# Designing a minibinder for a Ferrovibrio PAS domain protein

The target is a PAS domain-containing protein from Ferrovibrio, and the sequence used here may cover just one domain of it.

Target sequence: MSVSAQRQPAADRHPNLVRLDAVRAAARQARMRAFLDYYTSMHPAGRLPARGDFDPLHIPRLLPHLMLVDVDRSSTAGLRFRVRVAGEYVTAATLPALAGRWLDEIDPAEYDTAVMIAARRSVAESGLLDHGYGRSAARFRLDFANLEYAHCPLAEDGETVSHILSFYQSEAFLRAD

The starting minibinder, 71 residues long: MKKVNLTKEDFETMAKILVNYFGSGEKLGRKFYDENPQEGKHNVLDVAKFWYPELENPEDKRKLKEIFEKA

Structure prediction before any mutation:
């Protein structure tokens, strides 16, 4: 039976869920896959998940790897991003602590946030998650390992991205390090 | 995996504070505690530390900070 109502237009899969299928298939690391599975579980079929749909008690072991930012749309100069929370793994990679800071106000000599801003702007404008794997942007860490990342949109109204939930996992060197 | 040096009262304090922010907070946190008290304390502690910057109530922040210092 083909549901003629599309059971409600909301039953059509949101484009971000389509993107999420591809990203999940491309995910390399176990913690990244676990995070993406959780984000999928909170994602409604026809809209973006709201910040209130995110419940960290479902993924307590993943929290060190998470960062949540606000998308501020009040400036005529464009989108701005403020860090609300950042787990210990993230803050250790980016010294100093990020919580409470606006990404565009961080001194580039302290930490170059240009990539962080560009990635989040892309997500905020498209409503589609971003996922990647490559050299870390963390300038002041000793770790030269590759970094896997995801930037997942949240929207209070289900459409306009209001927050971005990010997950980071460095690739451990298999040679016992 | 590390043992947390926290009492059941500390767990209940954290859970009570977190319920104001997460719908499953008390129920899911209490389930963890009943199944494994040390894991329950660890999980709720991790959530409380993660969400600390978002807390608005100064008394809640003070209570959590005391708990964090002895954990």
């Amino acid at each position: 039976m083909s549901v003629s109502a599309q059971r409600q237009p909301a039953a059509d899969r949101h484009p971000n869920l389509v993107r999420l299928d591809a990203v999940r298939a491309a995910a390399r690391q176990a913690r990244m896959r676990a995070f993406l599975d959780y984000y999928t579980s909170m994602h409604p079929a026809g809209r973006l998940p709201a910040r209130g749909d995110f419940d960290p008690l479902h993924i307590p072991r993943l929290l060190p790897h998470l960062m949540l930012v606000d998308v501020d749309r009040s400036s005529t100069a464009g989108l701005r991003f403020r860090v609300r929370v950042a787990g210990e793994y993230v803050t250790a990679a980016t010294l100093p602590a990020l919580a409470g800071r606006w990404l565009d106000e961080i001194d580039p000599a302290e930490y170059d946030t240009a990539v962080m801003i560009a990635a989040r702007r892309s997500v905020a404008e498209s409503g589609l998650l971003d996922h990647g794997y490559g050299r870390s942007a963390a300038r002041f860490r000793l770790d030269f390992a590759n970094l896997e990342y995801a930037h997942c949109p949240l929207a209070e109204d289900g459409e306009t991205v209001s927050h971005i939930l990010s997950f980071y996992q460095s690739e451990a060197f298999l040679r016992a390090d | 995996m590390k043992k947390v040096n926290l009492t059941k009262e500390d767990f209940e304090t954290m859970a009570k504070i977190l319920v104001n922010y997460f719908g499953s907070g008390e129920k899911l946190g209490r389930k963890f505690y009943d199944e494994n008290p040390q894991e329950g304390k660890h999980n709720v502690l991790d959530v409380a530390k993660f969400w600390y910057p978002e807390l608005e109530n100064p008394e809640d922040k003070r209570k959590l900070k005391e708990i964090f210092e002895k954990a």

The site on the target comprises Arg51, Pro56, Leu57, His58, Pro60, Arg61 and Leu63 in helices, Leu66, Leu68, Arg84 and Val85 in strands, and Phe54 and Asp55 in a loop.

All structures and outcomes here are predictions from a modeled interface, not measurements. Each mutant is made from the best design so far, called the reference, and replaces it only by ranking higher. The first reference is the starting design, which has no reliable placement on the target.

## Ser24Thr

What does an extra methyl group in a binder loop do? With Ser24Thr, computed binding goes down. Neither design docks reliably, so contacts cannot say why.

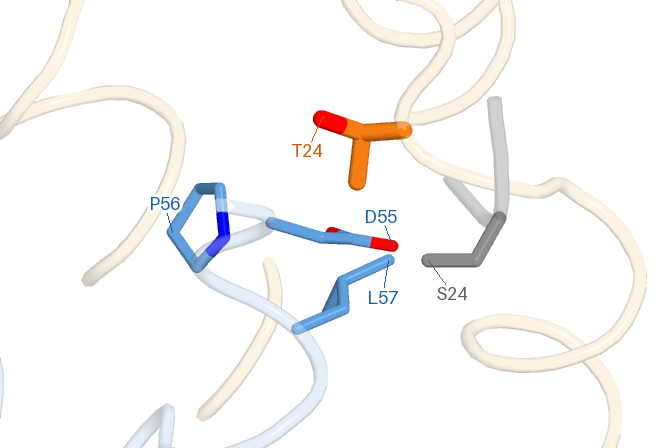
Ser24Thr near target Asp55, Pro56 and Leu57 (blue), with the old side chain gray, the new one orange and the old binder laid onto the new pose. In every panel, a dashed line is a polar contact in that particular model; the text goes by what most predictions agree on, which may be fewer bonds.

## Phe50Tyr

How does a hydroxyl on this ring in binder helix 3 fare? Phe50Tyr ranks lower. The ring becomes more polar, but its position relative to the target is uncertain.

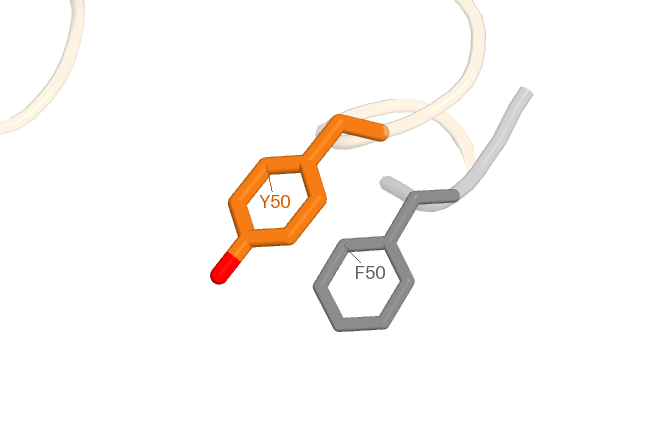
Phe50Tyr, with the old binder overlaid on the new pose and no target residue close enough to draw.

## Phe32Leu + Glu39Val + Asp46Glu + Glu54Arg

What follows from changing binder helices 2 and 3 together? Computed binding falls for this mutant. It still lacks a trustworthy pose, and no single substitution can be blamed.

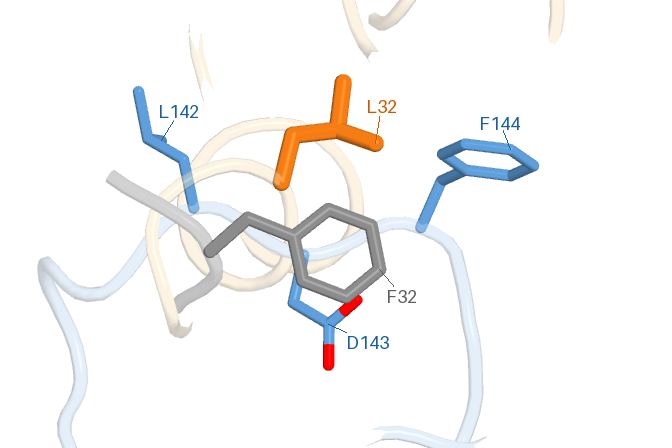
Phe32Leu near target Leu142, Asp143 and Phe144, with the old binder overlaid on the new pose.

## Asn20Glu

Does a negative charge in binder helix 1 matter? Asn20Glu ranks about the same. Its docking remains unsettled, and the starting design stays the reference.

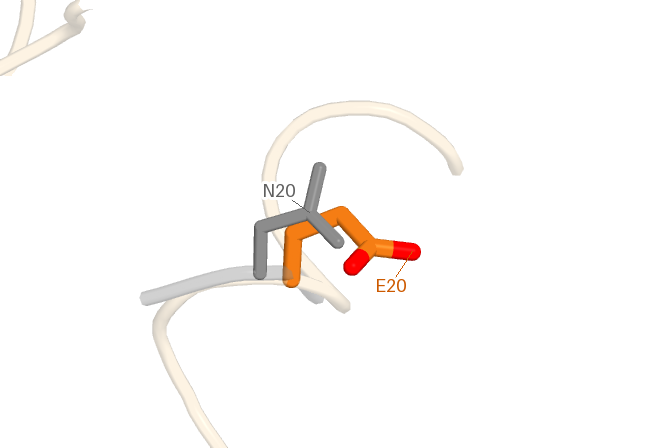
Asn20Glu, with no target residue near enough to show.

## Val4Leu + Ala15Leu + Ser24Thr + Asp46Ala

What if two loop substitutions accompany a leucine in helix 1 and the loss of a charge in helix 3? Computed binding goes up, and all four enter the reference. The binder now has a defined pose, in which its Thr24 grazes target Asp55 and Leu57, and its Ala46 grazes target Pro60 and Leu63. Neither new leucine makes lasting contact.

Alanine may suit its nonpolar neighbors better than aspartate would, but the credit belongs to the set. Ser24Thr alone ranks lower, so it either depends on its companions or is outweighed by them.

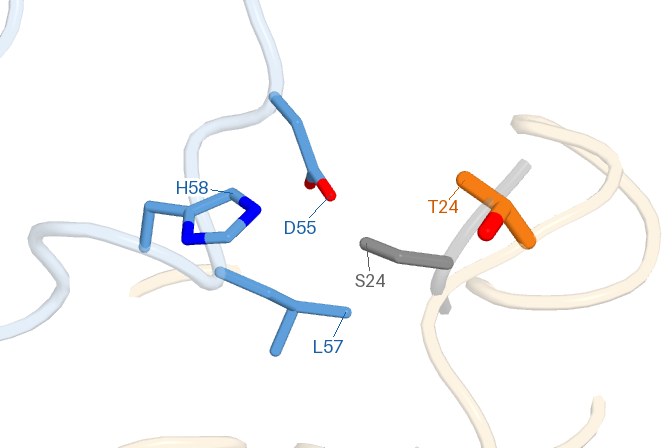
Ser24Thr beside target Asp55, Leu57 and His58.

## Leu55Val

What comes of shortening the binder loop residue just after helix 3? Leu55Val ranks far higher and becomes the reference. Neither side chain touches the target consistently, yet the interface rearranges. Binder Phe32 moves from target Pro60 to Leu57, binder Ala46 settles against target Pro60, and binder Phe50 takes over from Phe22 on target Pro56. Binder Tyr21 loses its hydrogen bond to target Arg51. The effect seems indirect, perhaps through the shape of the loop.

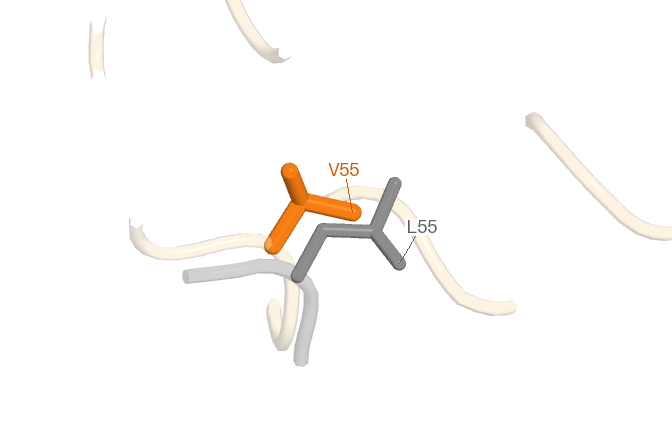
Leu55Val, with no target residue within drawing distance.

## Gly29Ala

How does binder helix 2 respond to an added methyl group? Computed binding rises with Gly29Ala, which is carried forward. Both residues only brush target Leu57, and packing is lost between binder Ala46 and target Pro60, and between binder Pro53 and target Val85. These contacts do not explain the gain, though alanine may steady the helix better than flexible glycine.

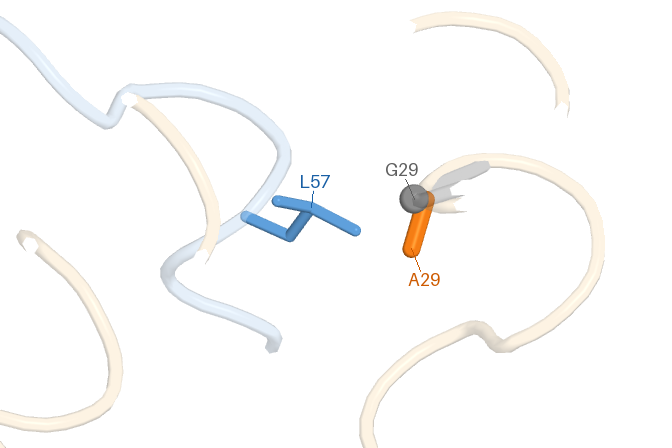
Gly29Ala next to target Leu57.

## Trp51Asp

What happens when an acid replaces the binder's helix 3 tryptophan, near a target arginine? Trp51Asp sends computed binding sharply down. The tryptophan rests against target Arg51, Phe54, Pro56, Leu68 and Val85, whereas aspartate only skims Arg51 and Pro56. Binder Glu54 also loses its salt bridge to target Arg84. A complementary charge apparently cannot make up for the broad ring surface.

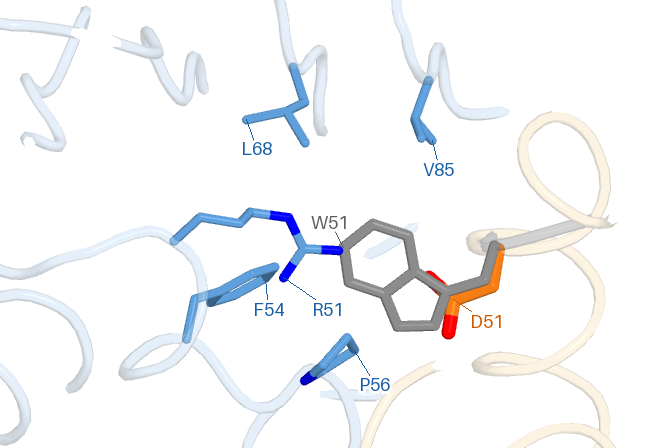
Trp51Asp among target Arg51, Phe54, Pro56, Leu68 and Val85.

## Phe22Ile

How does a branched side chain compare with a ring in binder helix 1? Phe22Ile ranks far lower. Phenylalanine has only a glancing contact with target Arg51, while isoleucine presses on target Leu57. Binder Ala29 joins it there, and binder Pro53 regains target Val85. However, binder Thr24 and Phe32 lose their packing on target Leu57, as does binder Phe50 on target Pro56. The new contacts seem to displace better ones.

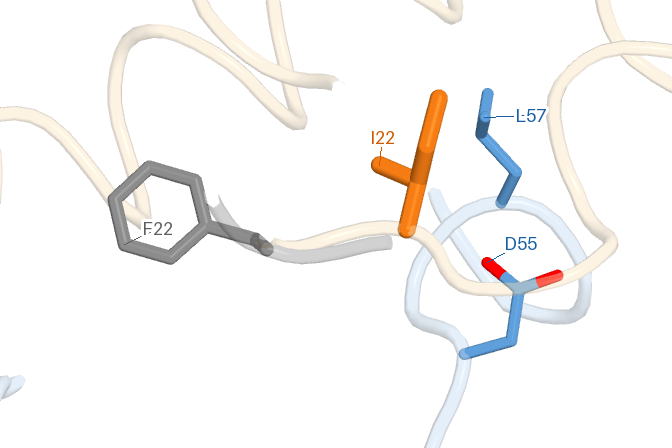
Phe22Ile near target Asp55 and Leu57, with the old binder superimposed on the new pose.

## Phe50Ile

What about the same exchange in binder helix 3? Computed binding drops steeply with Phe50Ile. The phenylalanine covers target Phe54, Pro56, Leu63, Leu66 and Val85, and without it the binder can no longer be placed reliably. The ring probably anchors the binder on this hydrophobic patch.

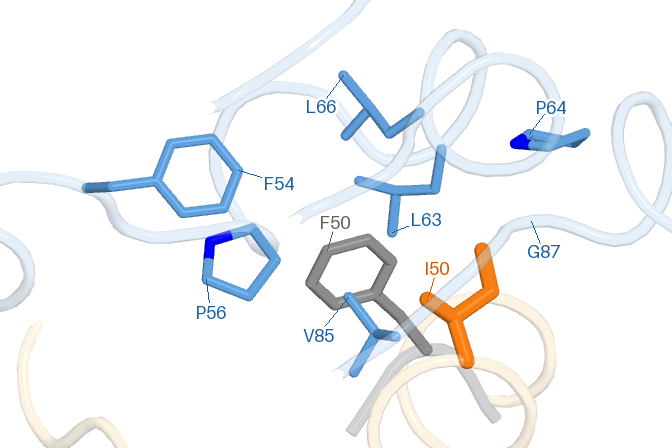
Phe50Ile with target Phe54, Pro56, Leu63, Leu66 and Val85 among the residues shown.

## Val47Ile

What difference does one more carbon in binder helix 3 make? Val47Ile ranks much lower. Isoleucine keeps valine's contacts with target Pro56 and Leu57 and adds Leu63. Meanwhile, binder Ala29 closes on target Leu57, and binder Leu28 loses its packing on target His58. The added bulk may disturb the fit of helix 2.

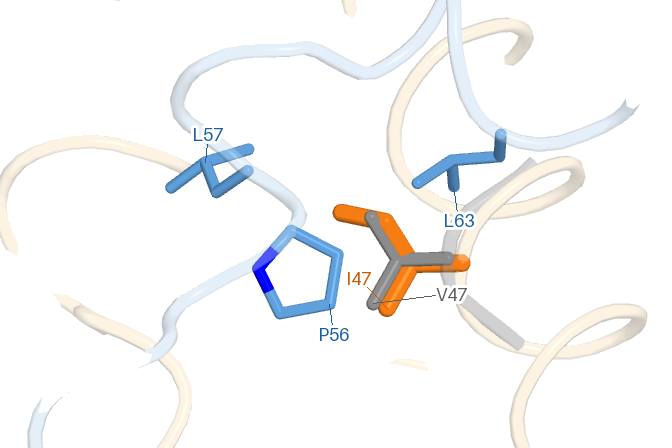
Val47Ile against target Pro56, Leu57 and Leu63.

## Leu28Glu

How does a charged residue fare at this position in binder helix 2? Leu28Glu lowers computed binding. Leucine lies against target Leu57 and His58; glutamate keeps the first contact and turns the second into a hydrogen bond. That bond may not repay the cost of drawing a charged group partly out of water.

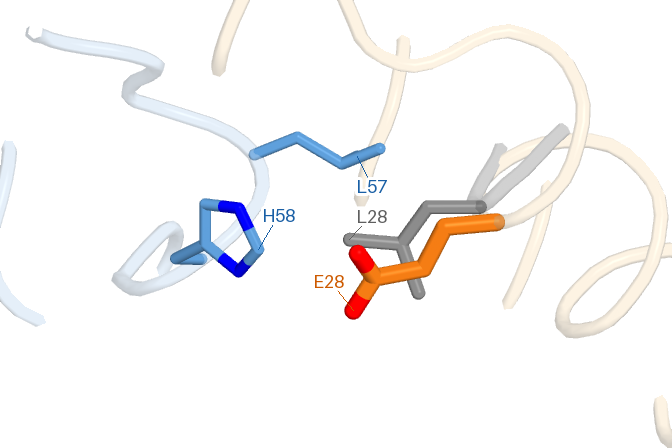
Leu28Glu beside target Leu57 and His58.

## Leu28Ala

And a small nonpolar residue in the same place? Leu28Ala ranks far below the reference. Alanine hardly reaches target Leu57 and loses His58, although binder Ala46 regains target Pro60. Together with the milder loss for glutamate, this suggests that binder position 28 needs length.

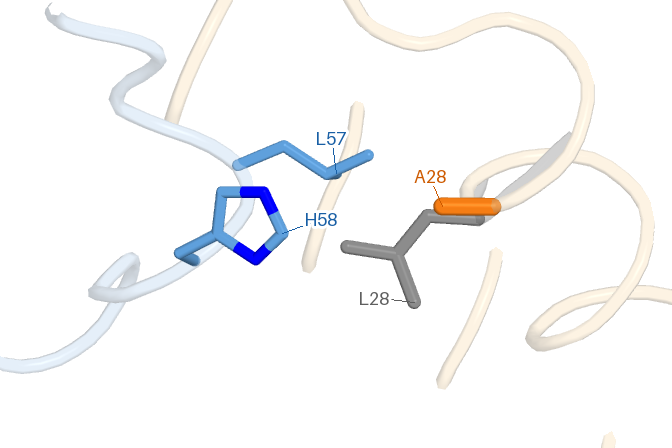
Leu28Ala with target Leu57 and His58.

## Phe32Trp

What does a larger ring in binder helix 2 bring? Computed binding goes down with Phe32Trp. Phenylalanine sits against target Leu57, but tryptophan keeps no stable contact with the target, possibly because it cannot fit in the same orientation.

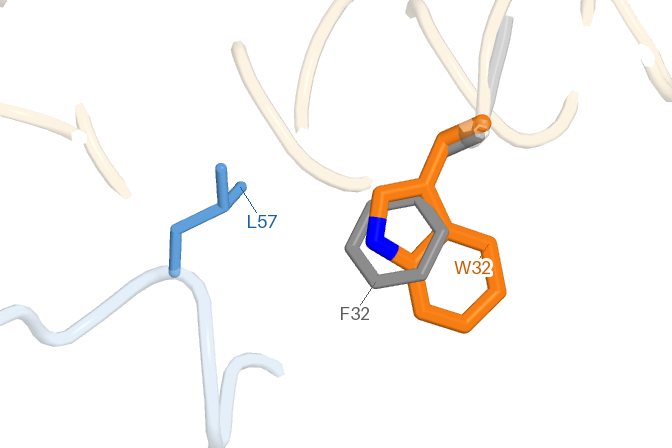
Phe32Trp near target Leu57.

## Val47Leu

How does leucine, which branches farther from the backbone, do at binder position 47? Val47Leu brings a large fall in computed binding. Like isoleucine, it adds target Leu63 to valine's contacts with Pro56 and Leu57. This time binder Phe50 loses its packing on target Phe54. Both larger residues cost a contact elsewhere, which suggests a space sized for valine.

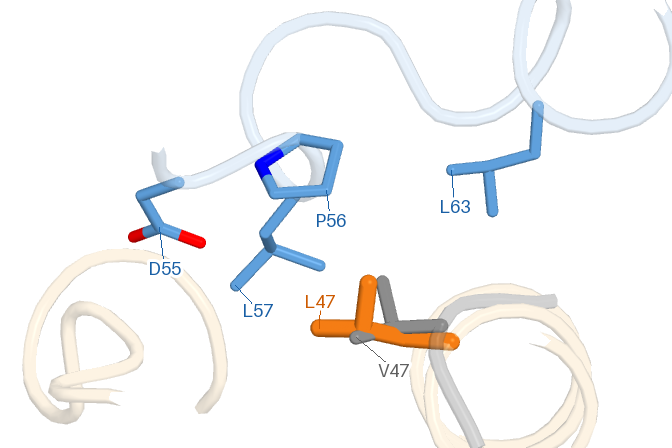
Val47Leu among target Asp55, Pro56, Leu57 and Leu63.

## Phe22His + Ala29Leu + Phe32Gln + Glu54Gln

What results from substitutions across three binder helices? This mutant ranks far lower, and its pose shifts. Binder residue 22 leaves target Arg51 to lie on Asp55, Pro56 and Leu57, hydrogen bonding to Asp55. Binder residues 29 and 32 move from target Leu57 to Pro60, which the glutamine only brushes. Binder Gln54 meets target Arg84 and Val85 and hydrogen bonds to the Arg84 backbone, but lacks glutamate's salt bridges to target Arg51 and Arg84.

Binder Thr24 gains a hydrogen bond to target His58, yet it and binder Leu28 slip off target Leu57, and binder Trp51 off target Phe54. With so much changing, no one substitution can be held responsible.

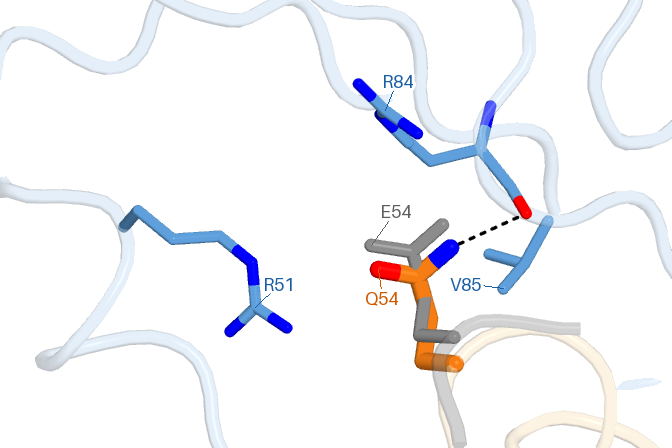
Glu54Gln near target Arg51, Arg84 and Val85.

## Phe22Tyr + Gly25Ala + Asn43Tyr + Glu54Lys

How do two tyrosines, a loop alanine and a charge reversal work together? Computed binding goes far down, and no dependable pose remains. In the reference, binder Phe22 grazes target Arg51, the backbone of binder Gly25 hydrogen bonds to target Asp55, and binder Asn43 rests on target Pro60. Binder Lys54 would face the arginines that glutamate pairs with, so repulsion is plausible, though not isolated here.

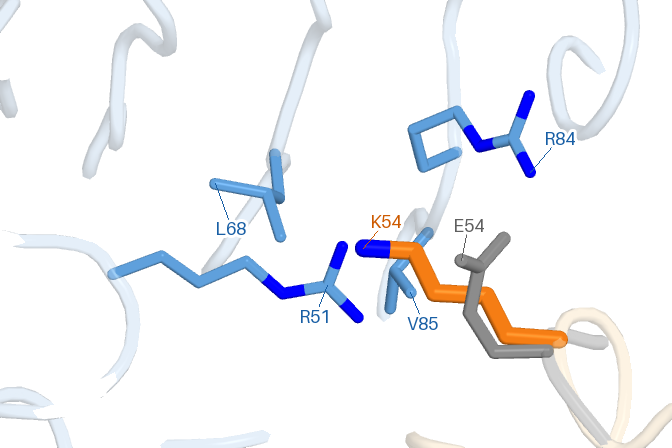
Glu54Lys near target Arg51, Leu68, Arg84 and Val85, with the mutant laid onto the earlier design's pose.

## Gly25Ser + Ala46Asn + Phe50Leu + Glu54Gln

Where does a loop serine combined with three helix 3 substitutions rank? The mutant ranks much lower. Binder Ser25 keeps the backbone hydrogen bond to target Asp55, and binder Asn46, like alanine, only skims target Pro60 and Leu63. Binder Leu50 holds target Pro56, Leu63 and Val85 but loses Phe54 and Leu66. Binder Gln54 lies against target Arg84 and Val85, with the salt bridges gone. These last two substitutions are the likelier causes, but neither is tested alone.

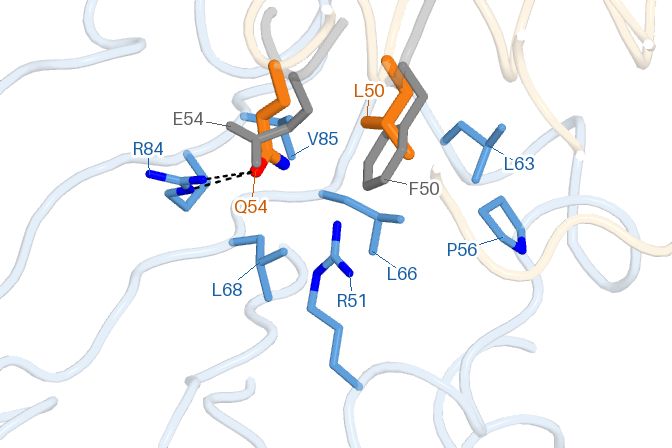
Phe50Leu + Glu54Gln with target Arg51, Pro56, Leu63, Leu66, Leu68, Arg84 and Val85.

## What this target wants from a binder

The best design is Val4Leu + Ala15Leu + Ser24Thr + Gly29Ala + Asp46Ala + Leu55Val. It ranks far higher than the start and has a confidently predicted interface.

Its sequence: MKKLNLTKEDFETMLKILVNYFGTGEKLARKFYDENPQEGKHNVLAVAKFWYPEVENPEDKRKLKEIFEKA

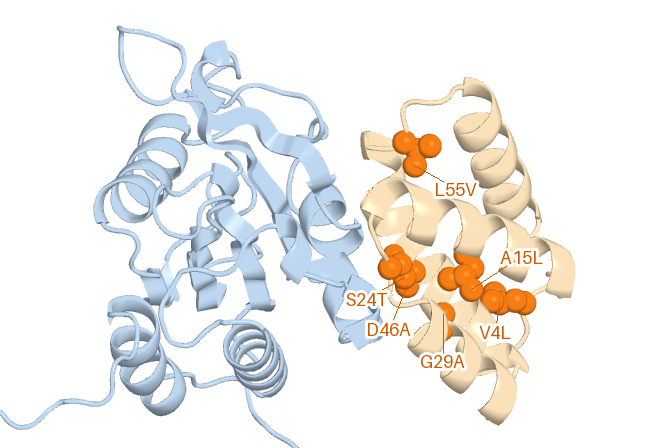
The final complex, with the target pale blue, the binder pale orange and the side chains that differ from the start as orange spheres.

The predictions favor aromatic residues at binder Phe50 and Trp51, which together cover target Phe54, Pro56, Leu63, Leu66, Leu68 and Val85. Beside them, they favor a compact valine at binder position 47, against target Pro56 and Leu57. An acid at binder position 54 pairs with target Arg51 and Arg84, although its value is inferred only from contacts and combined substitutions.

A second cluster surrounds target Leu57 with binder Thr24, Leu28 and Phe32. Here the predictions prefer a long nonpolar side chain at 28 and phenylalanine over tryptophan at 32. The backbone of binder Gly25 on target Asp55 and binder Asn43 on target Pro60 complete the interface. Binder Val55 and Ala29 are favored too, despite little or no direct contact.

In the binder, the predictions argue against replacing the rings at 50 and 51, enlarging Val47, shortening or charging Leu28, putting isoleucine at 22 and, more tentatively, removing the negative charge at 54. A new contact is worth pursuing only after weighing what it displaces.